The target is D-xylose 1-dehydrogenase from Pseudomonadota.

Target sequence: MTKRLAGRRAIITGAASGIGLATAQLFAREGAQVLAVDLPGERLETACRGETIITLGQSVSEPAAPEAIAAAAVAHLGGVDILFNNAGIATNQLIEKMDDAAWDQVLDVNLRAVFRVTRAVIPLLKQSLAGRIITTASVMAEGSGAGLGAYSASKSAVLGLTRALAIELGKYGVTANAILPGAIRTGMTQGLWETRPDIADLWAQKAVLRRLGEPDDIAKIALFLASDEAGFLTGQGLTVDGGLSLRVGG

Starting minibinder: DDDDADQVITIPTEGVNGPILSSEAAHFAAMFKRFVVDDQDPDSDEDIDADIDADGNIKIKFREKR

All structures and outcomes here are computed predictions, untested by experiment.

Problem. What does I11N, in the binder's first strand, do to the starting design, our first reference?

Solution. Predicted binding is greatly reduced. I11 rests against target M188 and T189, whereas asparagine keeps only M188, and binder Q7 loses its hydrogen bond to target R196. A polar amide probably substitutes poorly for isoleucine's hydrophobic surface.

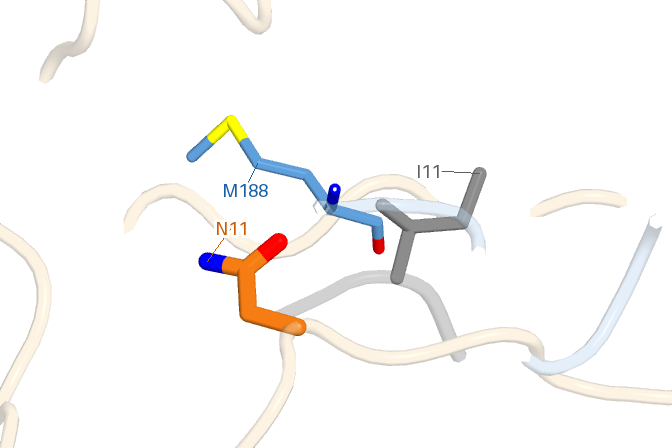
I11N by target M188, with the old binder overlaid on the new pose (old side chain gray, new orange, target residues blue). Throughout, dashed lines are the polar contacts of just the one model drawn; the discussion ignores those that don't recur across predictions.

Problem. How does D51G, in the second strand, fare?

Solution. It is predicted to bind much worse. D51 hydrogen bonds to target N92, but the variant cannot be placed reliably, so its contacts are unknown. Glycine's flexibility may destabilize the strand.

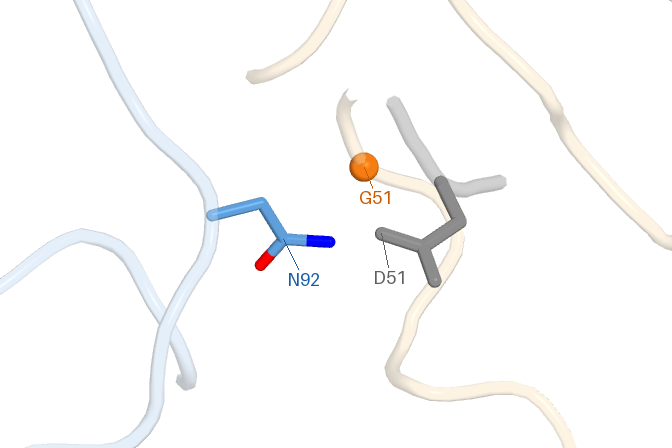
D51G by target N92, with the variant overlaid on the earlier pose.

Problem. What follows from the loop substitutions P19V and S22N?

Solution. Predicted binding is improved, and this becomes the reference. Both old residues only graze the target. Now V19 nestles against target I89, T91 and Q105, and N22 meets target M188. Binder I20 trades its packing for a backbone hydrogen bond with target A90. The loop seems to fit more closely, though neither substitution can be credited alone.

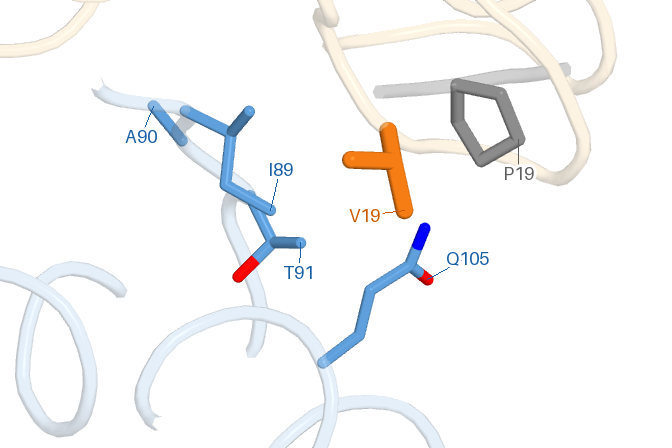
P19V with target I89, A90, T91 and Q105.

Problem. What if the binder's helix takes S23A and R34F?

Solution. The pair is predicted to impair binding severely. Packing with target A87 and M140 survives, but hydrogen bonds from S23 to the target's G88 backbone and from R34 to its S144 backbone disappear. Neither new side chain can form such bonds, which may explain the decline, though their shares are unknown.

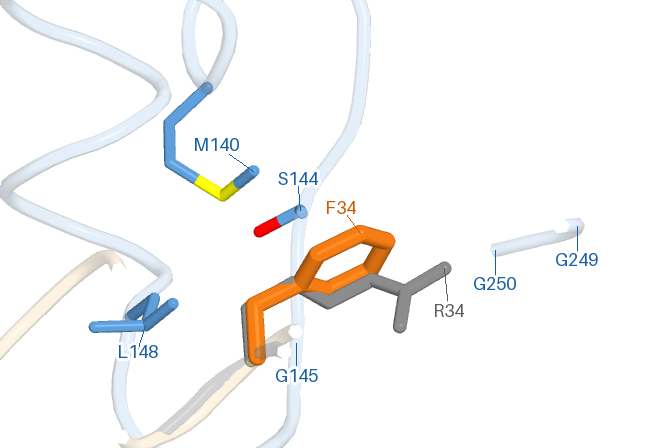
R34F with target M140, S144, G145, L148, G249 and G250.

Problem. Does M31L in the helix, with A54E in a loop, matter?

Solution. Predicted binding is essentially unchanged. M31 touches target V139, M140, G182 and A183, while leucine touches G182 and W203, so this hydrophobic region apparently accepts either shape. Binder position 54 makes no lasting contact either way.

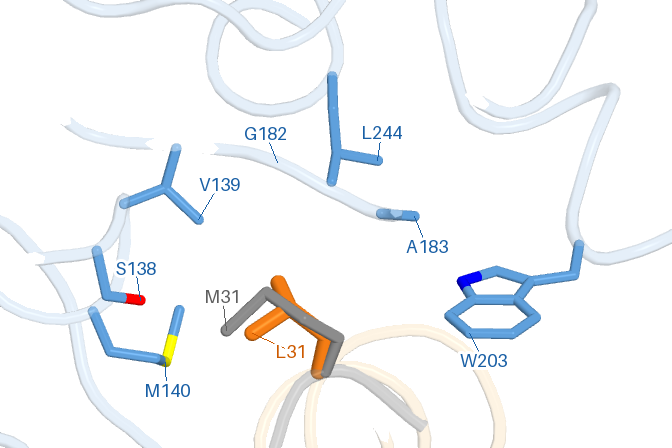
M31L amid target residues including V139, M140, G182 and W203.

Problem. What about the strand substitutions Q7T and I52L?

Solution. This step is predicted to bind about as well as the reference. The shorter threonine drops Q7's hydrogen bond to target R196, suggesting that bond is dispensable. Leucine, like isoleucine, lies against target T91 and N92.

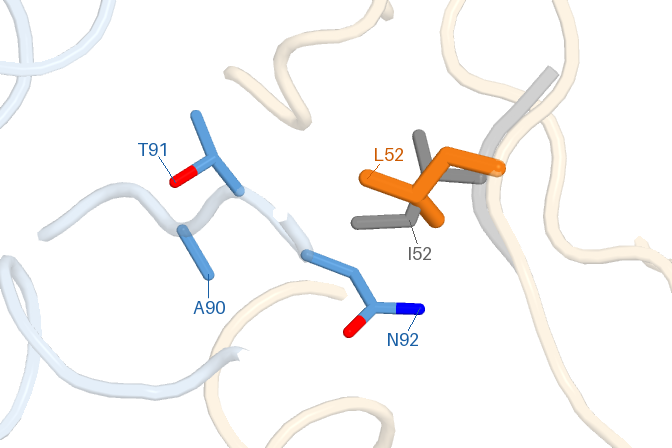
I52L with target A90, T91 and N92.

Problem. What happens when L21K puts a charge in the loop?

Solution. Predicted binding holds steady. Both side chains merely brush target L39, G88, I89 and Q105, so the charge probably stays in water.

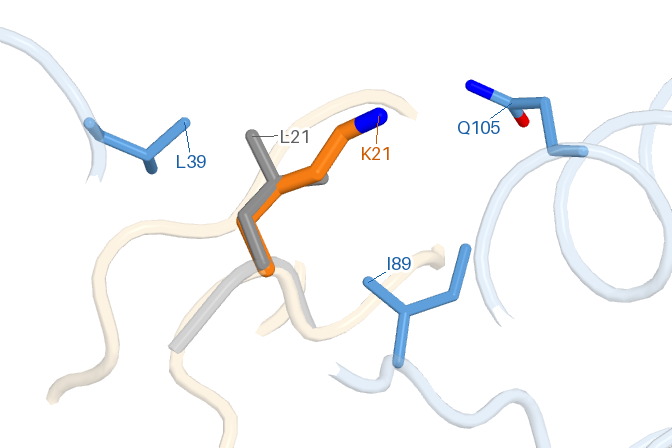
L21K with target L39, I89 and Q105.

Problem. And what does F62K do in the third strand?

Solution. Predicted binding is sharply reduced. The ring of F62 lies against target L192, R196 and I199, while lysine finds no stable partner. Other binder residues, I48 and I60, reach target I199, but apparently cannot replace the aromatic packing.

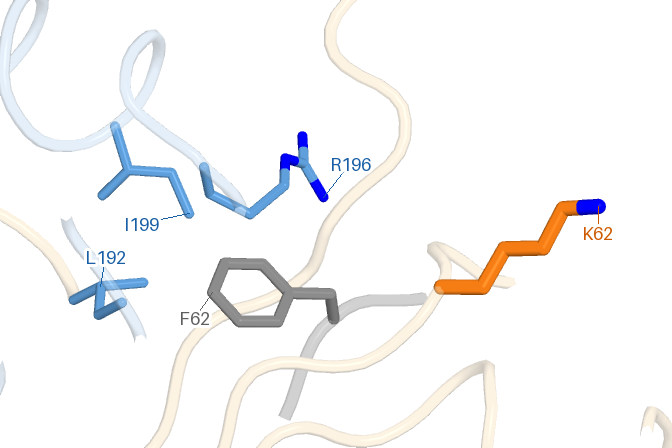
F62K with target L192, R196 and I199.

Problem. How does a loop respond to the larger side chain of T13Y?

Solution. The variant is predicted to bind worse. Tyrosine settles against target M188, which threonine hardly reaches, but binder E14 loses its salt bridge to target R43. Accommodating the ring may shift the loop at that ion pair's expense.

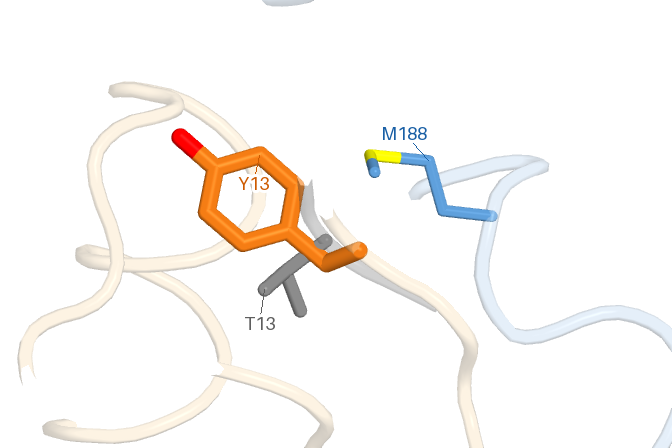
T13Y beside target M188.

Problem. What does lengthening an acidic side chain through D51E do?

Solution. It leaves predicted binding about the same. Glutamate only skims target N92, giving up aspartate's hydrogen bond, while binder K33 gains contact there. Losing that bond therefore seems insufficient to explain D51G, where glycine's effect on the backbone is a likelier cause.

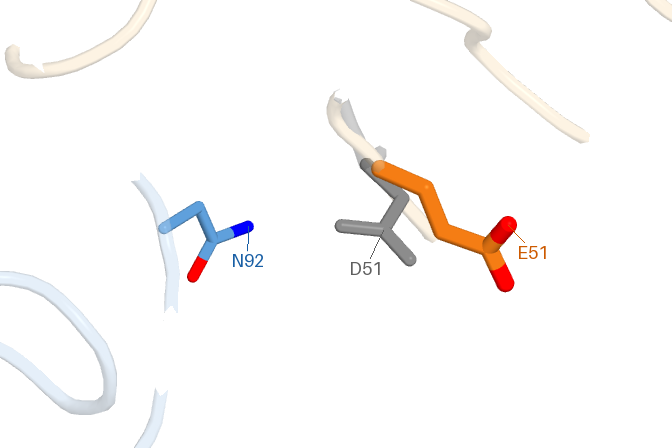
D51E beside target N92.

Problem. What comes of A29W in the helix?

Solution. It is predicted to improve binding and joins P19V and S22N in the reference. Alanine has no persistent contact, whereas tryptophan hydrogen bonds to the backbone of target T91 and leans on target N92. Binder F32 also gains contact with target L192. The indole's reach and NH donor plausibly outweigh the loss of binder A50's backbone bond to target N92.

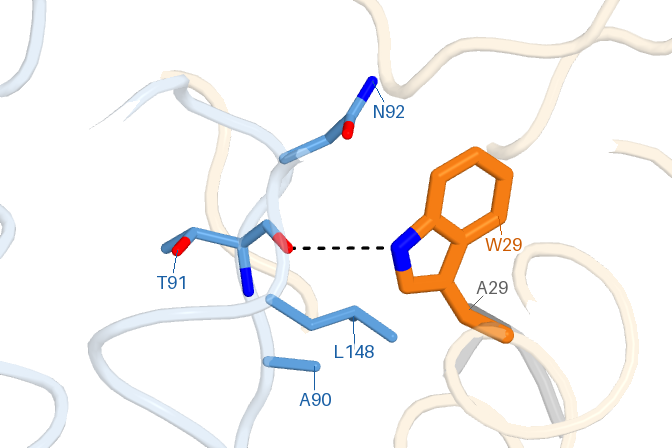
A29W with target A90, T91, N92 and L148.

Problem. How does I60R, in the third strand, compare?

Solution. It is predicted to bind far worse. I60 touches target L192, but arginine holds no regular contact, and binder I11 also loses target M188 and T189. A long, charged side chain probably disturbs how the sheet sits on this largely nonpolar surface.

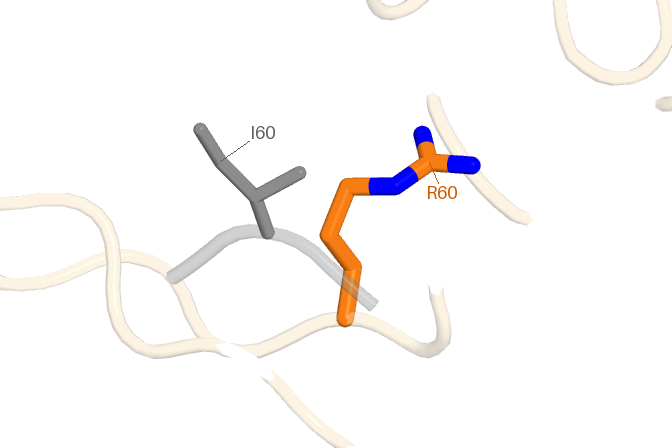
I60R, with the old binder overlaid on the new pose and no target residue near enough to draw.

Problem. What results from reverting the loop with N22S while making H27N in the helix?

Solution. Predicted binding barely moves. Serine loosens the contact with target M188. N27 gives up histidine's contact with target P181, but keeps the hydrogen bond to the target's G182 backbone and adds one to its I184 backbone. Gains and losses may cancel.

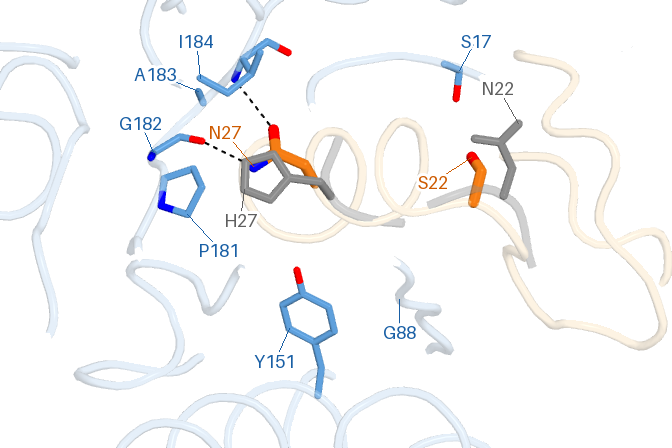
H27N and N22S with target residues including S17, G88, P181, G182 and I184.

Problem. What do M31L and A54E do now that W29 is present?

Solution. Again, predicted binding is roughly unchanged. Leucine retains target G182 and A183 but not V139 and M140, and binder position 54 still has no stable partner. Methionine's longer reach seems optional.

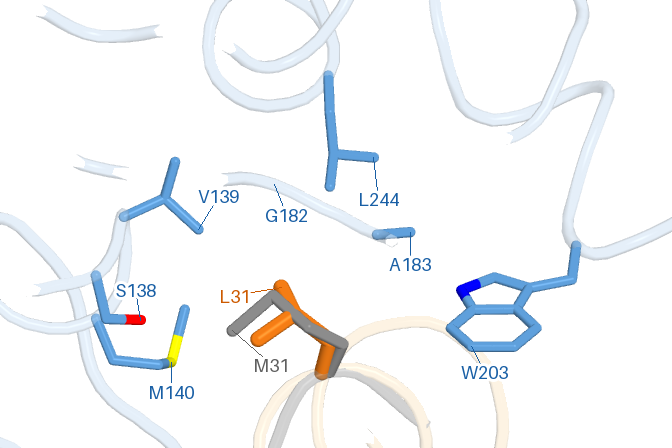
M31L amid target residues including V139, M140, G182 and A183.

Problem. Where does the loop substitution I20R lead?

Solution. This step is predicted to impair binding greatly. Arginine lies along target I89 and Q105, but I20's backbone hydrogen bond with target A90 is gone. Binder V19 also loses target T91 and Q105, and N22 loses target M188. Arginine seemingly pulls the loop out of position.

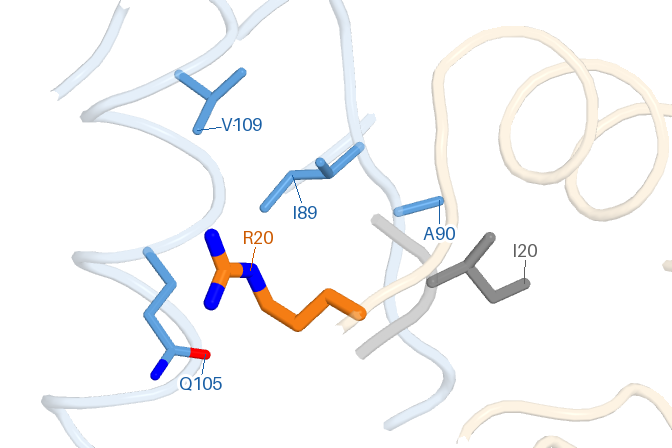
I20R with target I89, A90, Q105 and V109.

The best design overall carries P19V, S22N and A29W. It is predicted to bind far better than the start, with a confidently modelled interface.

Final sequence: DDDDADQVITIPTEGVNGVILNSEAAHFWAMFKRFVVDDQDPDSDEDIDADIDADGNIKIKFREKR

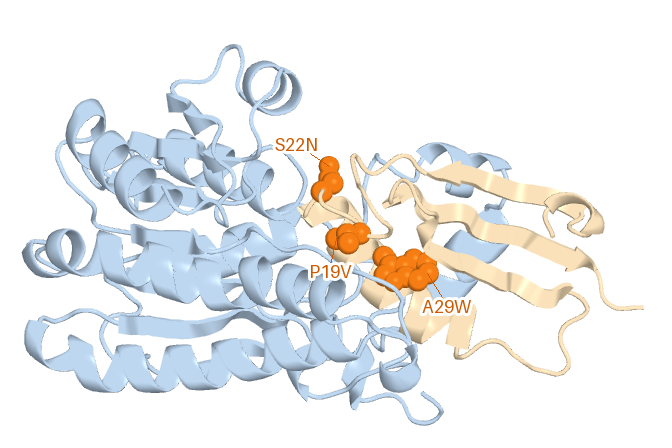
The final complex, with the target pale blue, the binder pale orange and the side chains from P19V, S22N and A29W as orange spheres.

What, then, does this target want? The predictions favor hydrophobic strand residues at binder positions 11, 60 and 62, covering target M188, T189, L192 and I199. In the helix, they favor tryptophan at 29, reaching target T91 and N92, and retaining the S23 and R34 pair, which hydrogen bonds to the target's backbone. Binder E24, F28, F32 and F35 also make extensive contacts, though no step varies them. In the preceding loop, the preferred combination is V19 and N22, with I20 kept and its backbone bonded to target A90.

Binder positions 7, 21, 22, 27, 31, 52 and 54 show some latitude, and 51 accepts either acid. The predictions disfavor asparagine at 11, positive charge at 20, 60 or 62, glycine at 51 and tyrosine at 13, where the added contact comes with the loss of a neighboring salt bridge.